Designing a minibinder against a short chain dehydrogenase

Target, short chain dehydrogenase: MIGLYQPGYGVYAATKAAVEAMTHILAKELGSRRITVNAVAPGPVETRLFLEGKSEQQVRAIAAMNPFGRLGQPDDIAGIVAFLTGRDGGWVNGQVIRANGGVV

Starting binder: QNIRVIIAPFESEESLKAEKEPFAKAAREYAKKGKLIFFFVNSLEKVLRVYKKALEEVEKLEEEGKGEVRVIDIDLENQ

A model of the two together, with the target as the first chain:
């Protein structure tokens, strides 16, 4: 979302910056214990809660903003969580990962 | 010990409610092979609390012998 630095988003932008800083620093502090720390920021994901209260047209409009023309699915997020928690993800540390299909 | 900490930022209470479920499902289904501490945060106050809570949960998980997923919503500590 290019709106991160727009009027009205100050608290959200500050929260995101704090998550990024905390992720980097906590990763450094826990690294000697072989613990990784990462942040995962999903975009809109098709869940019962996301769909609640939205018309089909509203959902399509949100999906259209994504380069893939669709909402994320739970498996799209599950895959990166599994990678980060598995053996192959152990060198990814201190990172903020936007897992959103490129919408931002 | 292969403890992994994942922090999931959300922009609002509504966004947190809408998006928390896929993260919780993923944490339960895919982290069985390791130890995972999963934080959901939607405010600066919650981010500041993550540091202390993460250290506490790491110590708990280091004492346990099998994969375990801890899904932590900071607001649940006020119950």
């Amino acid at each position: 979302m290019i709106g991160l630095y727009q009027p009205g988003y100050g608290v959200y932008a500050a929260t995101k910056a704090a998550v990024e800083a905390m992720t980097h620093i906590l990763a450094k502090e826990l690294g000697s214990r072989r613990i990784t720390v990462n942040a995962v920021a999903p975009g809109p994901v098709e869940t019962r809660l996301f769909l609640e209260g939205k018309s089909e047209q509203q959902v399509r409009a949100i999906a259209a903003m994504n380069p893939f023309g669709r909402l994320g699915q739970p498996d799209d997020i599950a895959g990166i969580v599994a990678f980060l928690t598995g053996r192959d993800g152990g060198w990814v540390n201190g990172q903020v990962i936007r897992a959103n299909g490129g919408v931002v | 010990q292969n403890i992994r900490v994942i922090i999931a930022p959300f922009e609002s209470e509504e966004s947190l409610k809408a998006e928390k479920e896929p993260f919780a499902k993923a944490a339960r289904e895919y982290a069985k092979k390791g130890k995972l501490i999963f934080f959901f945060v939607n405010s600066l106050e919650k981010v500041l609390r993550v540091y202390k809570k993460a250290l506490e949960e790491v110590e708990k998980l280091e004492e346990e012998g099998k994969g375990e997923v801890r899904v932590i919503d900071i607001d649940l500590e006020n119950q």

All structures and outcomes here were predicted by computation and judged at the interface, not measured.

1. The first variant made the change A26W in the binder's first helix, where alanine rested against target A78 and V81. Predicted binding was essentially unchanged, so the starting design remained the parent. Tryptophan touched target A82 instead, suggesting that the bulky ring traded one contact patch for another.

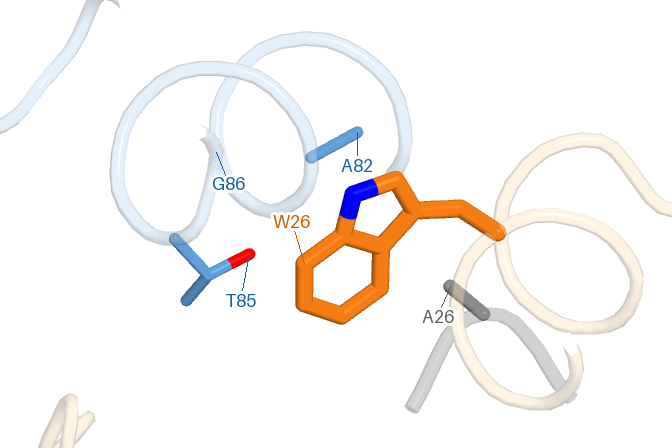
A26W near target A82, T85 and G86, with the old binder overlaid on the new pose (old side chain gray, new orange, target residues blue). Only one of the repeated predictions is pictured each time, with dashes for its possible hydrogen bonds; the text follows the consensus of the predictions, so the two can differ.

2. V5K altered the binder's first strand, where valine touched target V37 and formed backbone hydrogen bonds with target T36 and N38. The variant underperformed in silico and was dropped. It could not be placed reliably on the target. A long, charged lysine probably suits this strand pairing less well than valine, whose branched side chain favors an extended backbone.

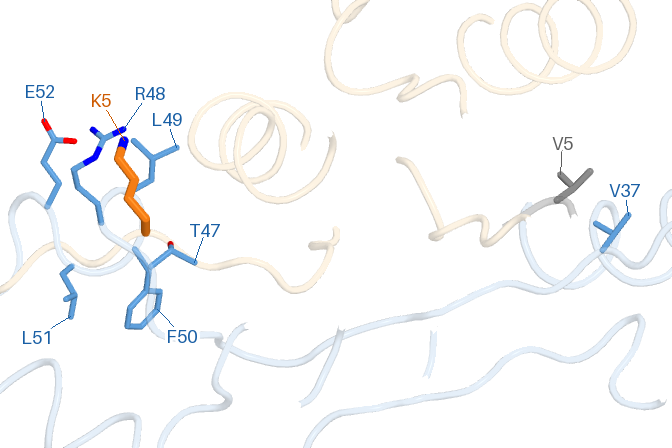
V5K overlaid on the parent's pose, with target V37 and T47 through E52.

3. F23Y added a hydroxyl to a ring in the binder's first helix that lay against target V40, P42, I77 and V81. The prediction was about level, and the parent stayed. Tyrosine kept only the I77 contact, while binder F38 reached target V81, perhaps offsetting the loss.

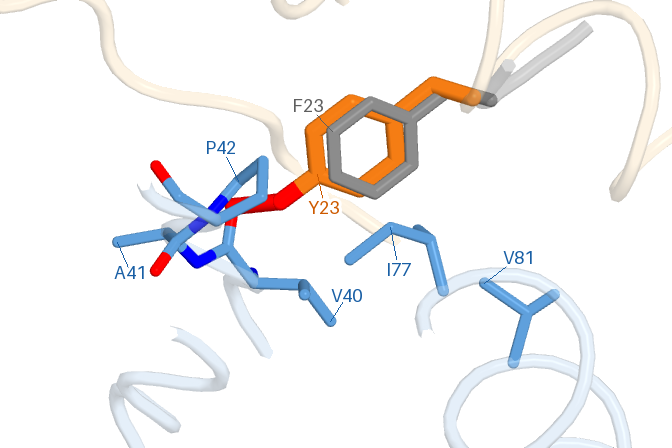
F23Y with target V40, A41, P42, I77 and V81.

4. E21N replaced a glutamate in the same helix that had no consistent contact with the target. The change was predicted to diminish binding and was discarded. The modelled placement became uncertain, which the contacts do not explain. Asparagine's weaker preference for helices is one possible cause.

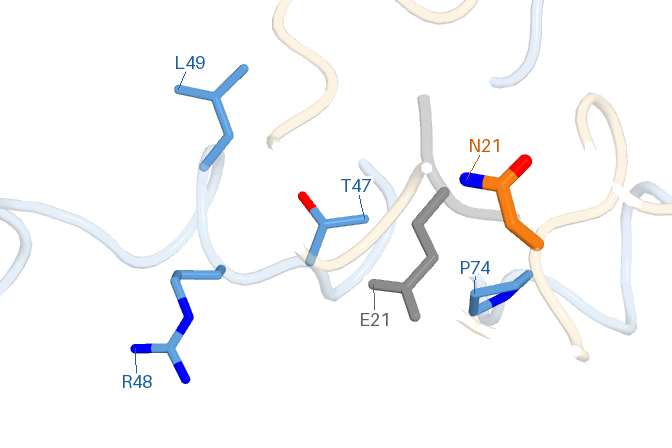
E21N with target T47, R48, L49 and P74.

5. E11Y changed a binder loop residue that leaned on target Y12. It came out roughly even in the prediction and was not kept. Tyrosine spread over target Y12, T15, K16 and V19, so a broader contact did not by itself make a better design.

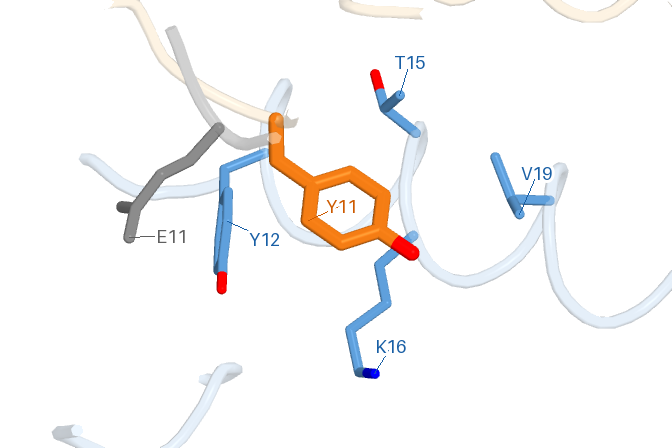
E11Y with target Y12, T15, K16 and V19.

6. K17N shortened a side chain in the binder's first helix that only grazed target L49. Predicted binding hardly moved, and the parent was retained. Asparagine was just as marginal a partner for L49, suggesting that little depended on the lysine or its charge.

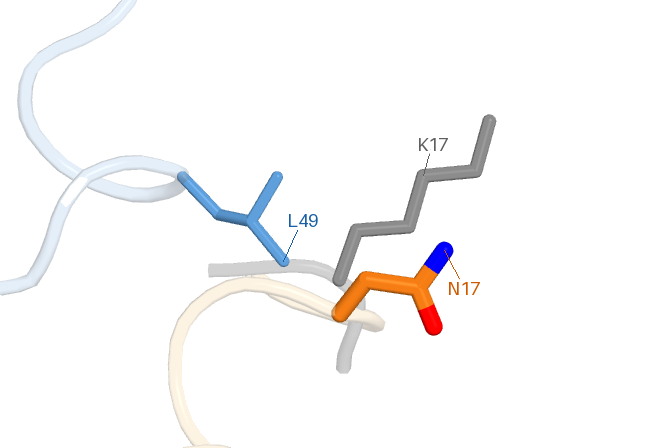
K17N beside target L49.

7. V5Y put an aromatic ring in place of the binder strand valine next to target V37. This variant came out behind in the prediction and was set aside. No dependable binding arrangement emerged. Tyrosine is comfortable in strands, so its bulk or polar tip was the likelier problem.

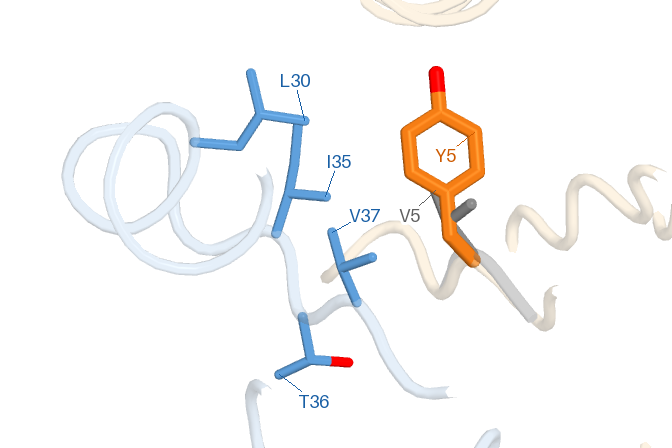
V5Y with target L30, I35, T36 and V37.

8. V5N gave the same binder position, paired with target T36 and N38, a small polar side chain. It was predicted to destabilize the complex, and valine stayed. The placement was again unreliable. Since asparagine is close to valine in size, the site appeared to need nonpolar, strand-favoring character as well as compactness.

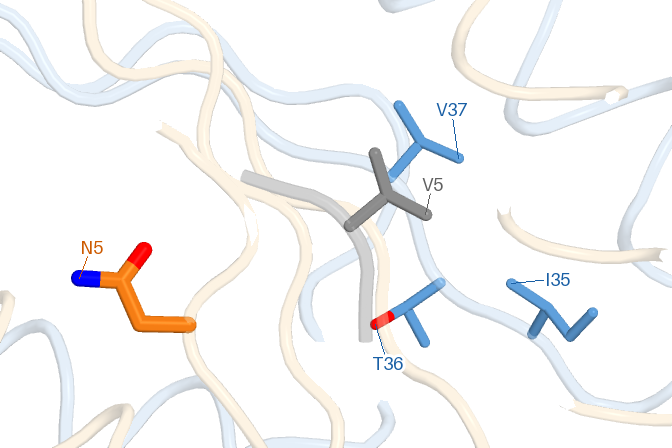
V5N overlaid on the parent's pose, with target I35, T36 and V37.

9. V58D introduced a negative charge in the binder's second helix, where valine contacted target I35. Predicted binding was reduced, and the change was dropped. The model found no convincing position for the binder. Aspartate would plausibly lose favorable contact with water while offering little to the greasy isoleucine.

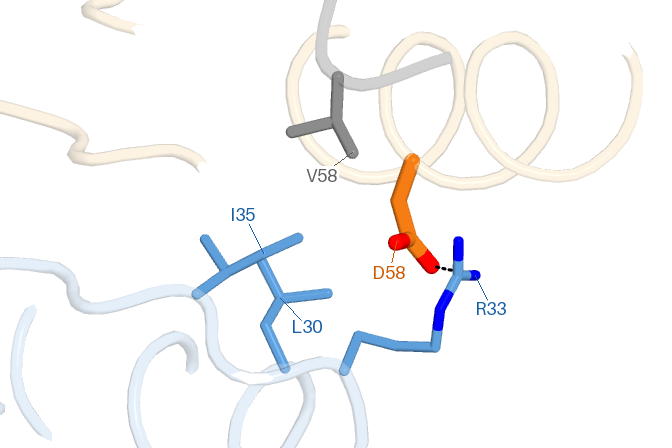
V58D with target L30, R33 and I35.

10. E19D trimmed an acidic residue in the binder's first helix that brushed target P42 and G43. The variant matched the parent in silico and was not adopted. Aspartate still skimmed P42. Elsewhere, binder E59 gained a salt bridge to target R33 and binder R4 lost its hydrogen bond to target G86, without evident net effect.

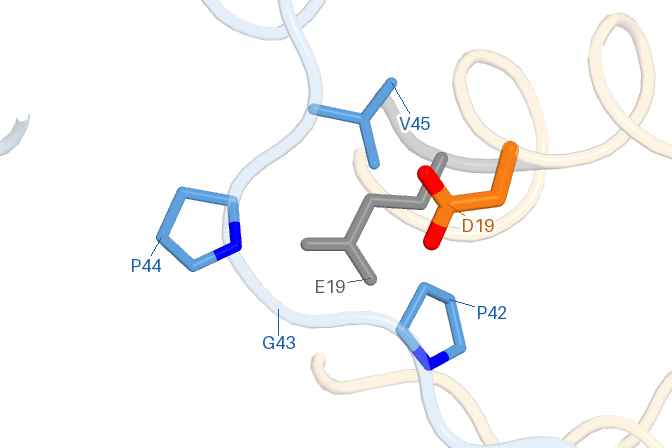
E19D with target P42, G43, P44 and V45.

11. A27E placed a charge in the binder's first helix, at an alanine that scarcely reached target V81. Predicted binding stayed about the same, as did the parent. Glutamate made no lasting contact with the target, probably because it could extend into solvent.

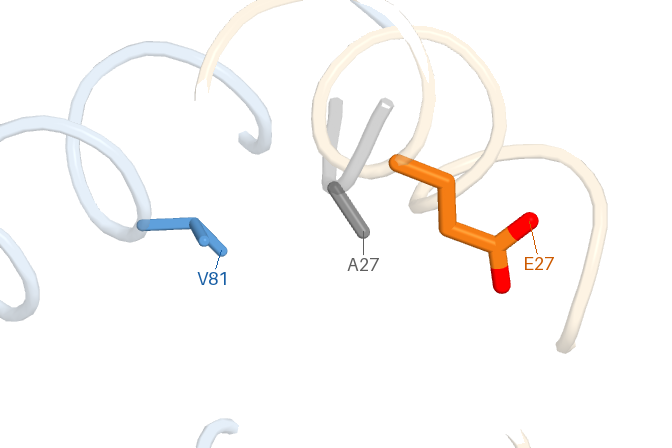
A27E near target V81.

12. I6D changed a residue in the binder's first strand that nestled against target V40, V81 and L84. The variant fell far behind in the prediction and was discarded. It had no trustworthy modelled position. Those target side chains are all hydrophobic, so the likely cost was losing their nonpolar partner and burying an unpaired charge.

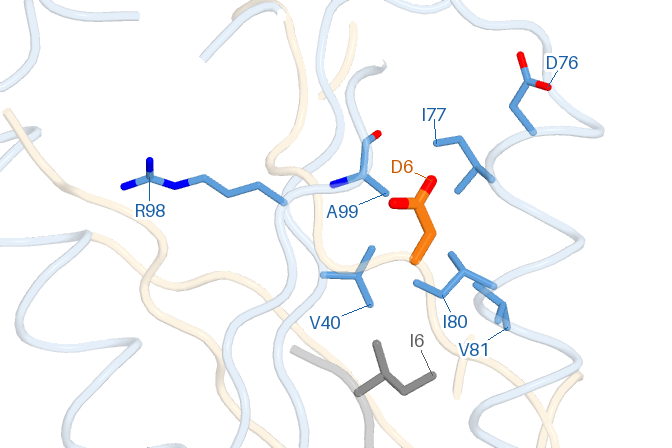
I6D overlaid on the parent's pose, with target residues including V40, I77, I80 and V81.

13. E11K reversed the charge of the binder loop residue beside target Y12. The change was predicted to be roughly neutral and was not carried forward. Lysine also rested on Y12. With glutamate, tyrosine and lysine faring alike, this position seemed largely indifferent to charge.

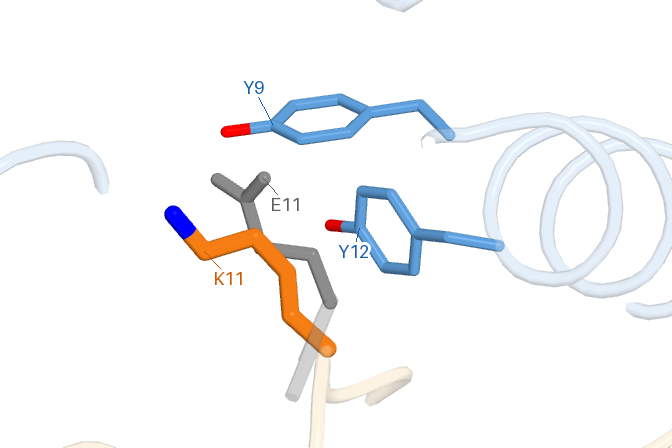
E11K with target Y9 and Y12.

14. A27R tried a long, positive side chain at the binder alanine just within reach of target V81. It performed much like the parent in silico, so alanine remained. Arginine, like glutamate, found no regular target partner, consistent with an exposed position.

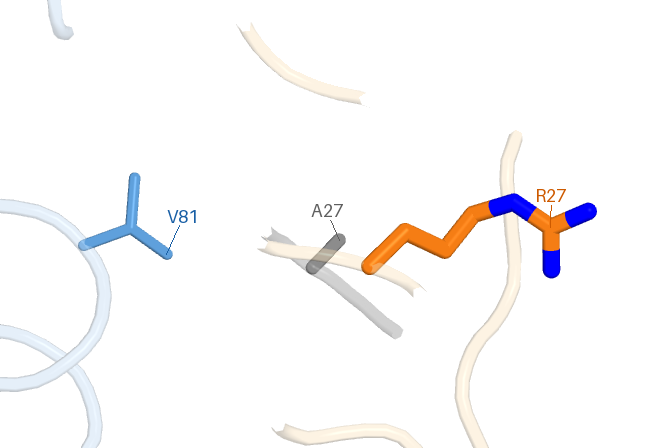
A27R near target V81.

15. V5P put proline at the binder valine that touched target V37 and hydrogen-bonded to target T36 and N38. The change was predicted to diminish binding sharply and was dropped. The binder could not be docked with any certainty. Proline lacks an amide hydrogen and restricts the backbone, so it probably disrupted the strand pairing itself, beyond losing valine's side-chain fit.

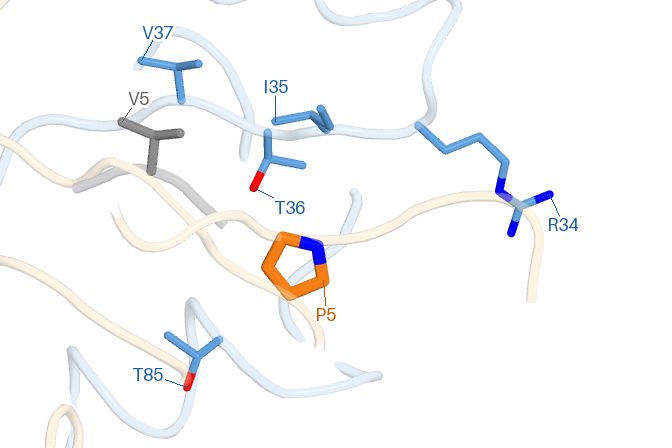
V5P overlaid on the parent's pose, with target R34 through V37 and T85.

16. I6N offered an uncharged amide in place of the binder isoleucine lying against target V40, V81 and L84. It underperformed in silico, though less severely than I6D, and the parent stood. Its placement was also doubtful. Together, the two variants suggested that polarity is costly on this patch and a negative charge more so.

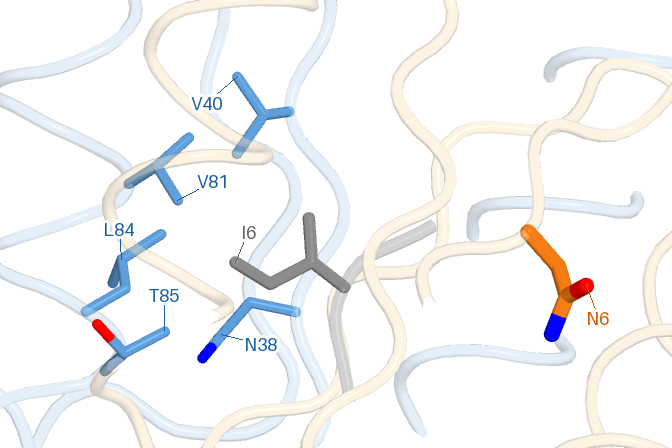
I6N overlaid on the parent's pose, with target N38, V40, V81, L84 and T85.

17. V58Q substituted a neutral, helix-friendly residue for the binder valine touching target I35. Predicted binding was reduced, and valine was kept. No reliable arrangement was found. Because both glutamine and aspartate lost ground, the missing hydrophobic contact was a better explanation than charge alone.

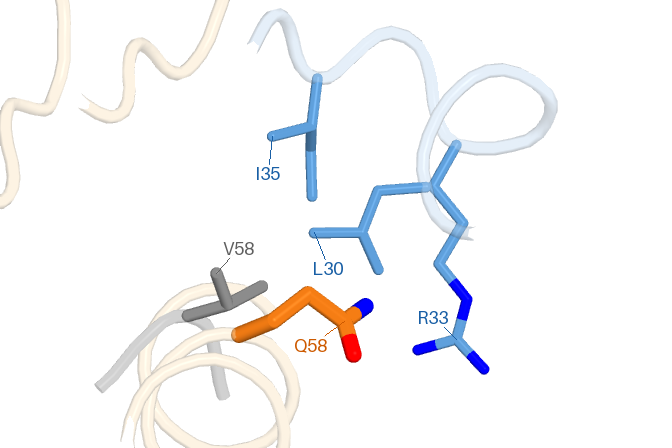
V58Q with target L30, R33 and I35.

18. P22I replaced a proline in the binder's first helix that sat against target T47 and P74. The variant outperformed the parent in silico and became the new parent. Isoleucine kept P74 and reached target V45 and I77 in place of T47, while binder K17 settled against target L49. The larger nonpolar side chain probably filled this hydrophobic patch better, and restoring a backbone amide hydrogen may have steadied the helix.

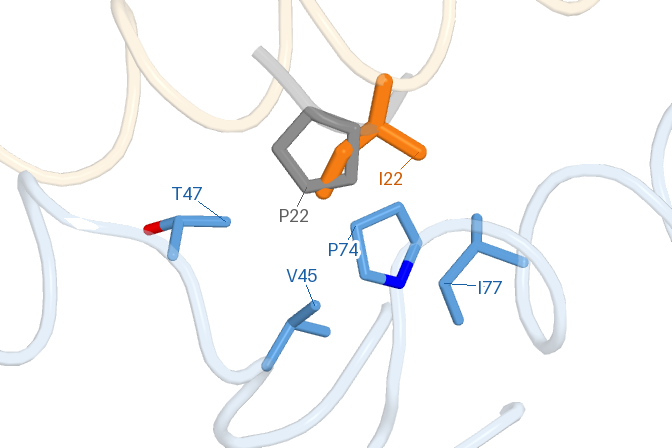
P22I with target V45, T47, P74 and I77.

19. P9L changed the binder's first strand at a proline that, in the parent carrying P22I, touched only target V19. The change was predicted to boost binding greatly and was kept. Leucine contacted target Y12, K16, V19 and A41, and formed a backbone hydrogen bond with target V40. Nearby, binder F10 gained contact with target P42, and binder A18 with target T47 and F50. Leucine has the amide hydrogen that proline lacks, so it likely extended the strand pairing while its side chain filled the adjoining space. These two contributions could not be separated.

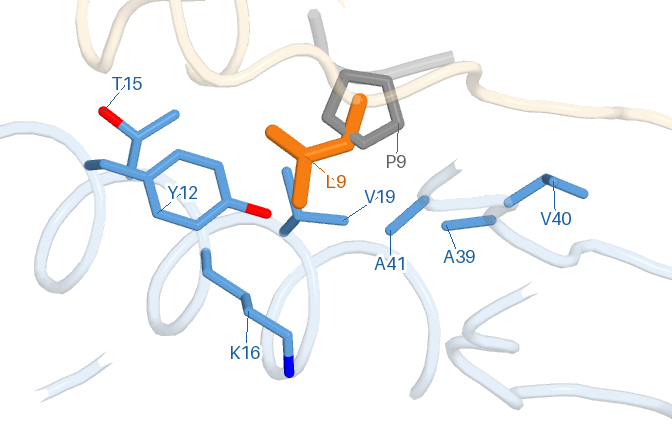
P9L with target Y12, T15, K16, V19, A39, V40 and A41.

The best design carried P22I+P9L. It came out far ahead of the starting binder in the prediction, with a confidently modelled interface.

Final binder: QNIRVIIALFESEESLKAEKEIFAKAAREYAKKGKLIFFFVNSLEKVLRVYKKALEEVEKLEEEGKGEVRVIDIDLENQ

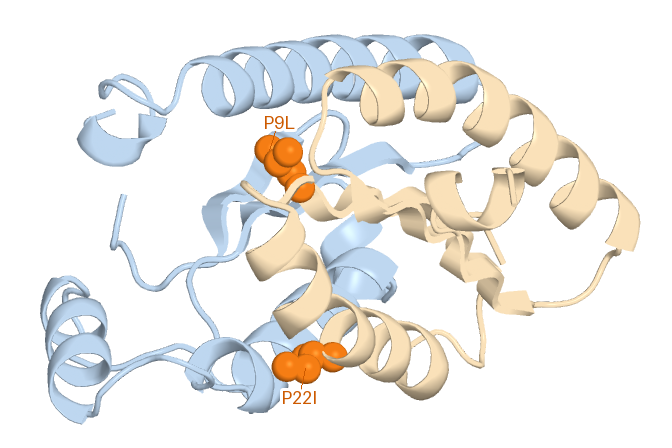
The final complex, with the target pale blue, the binder pale orange and the changed side chains as orange spheres.

For this target, the predictions favored a binder strand running alongside target T36 to V40, with backbone hydrogen bonds from binder positions 3, 5, 7 and 9. Position 5 did best with compact, nonpolar valine, position 6 with hydrophobic isoleucine near target L84, and position 9 with leucine reaching target V19 and A41. The flanking binder helices supplied further nonpolar contact: I22 against target P74 and I77, an aromatic ring at 23 near target I77, and V58 against target I35. Binder Y51 also hydrogen-bonded to target E29, and binder E59 and E62 formed salt bridges with target R33, although those positions were never varied.

The predictions argued against proline at binder positions 5, 9 and 22, polar or charged residues at 5, 6 and 58, a bulky ring at 5, and asparagine at 21. Positions 11, 17, 19, 26 and 27 tolerated the changes tried but offered no predicted gain.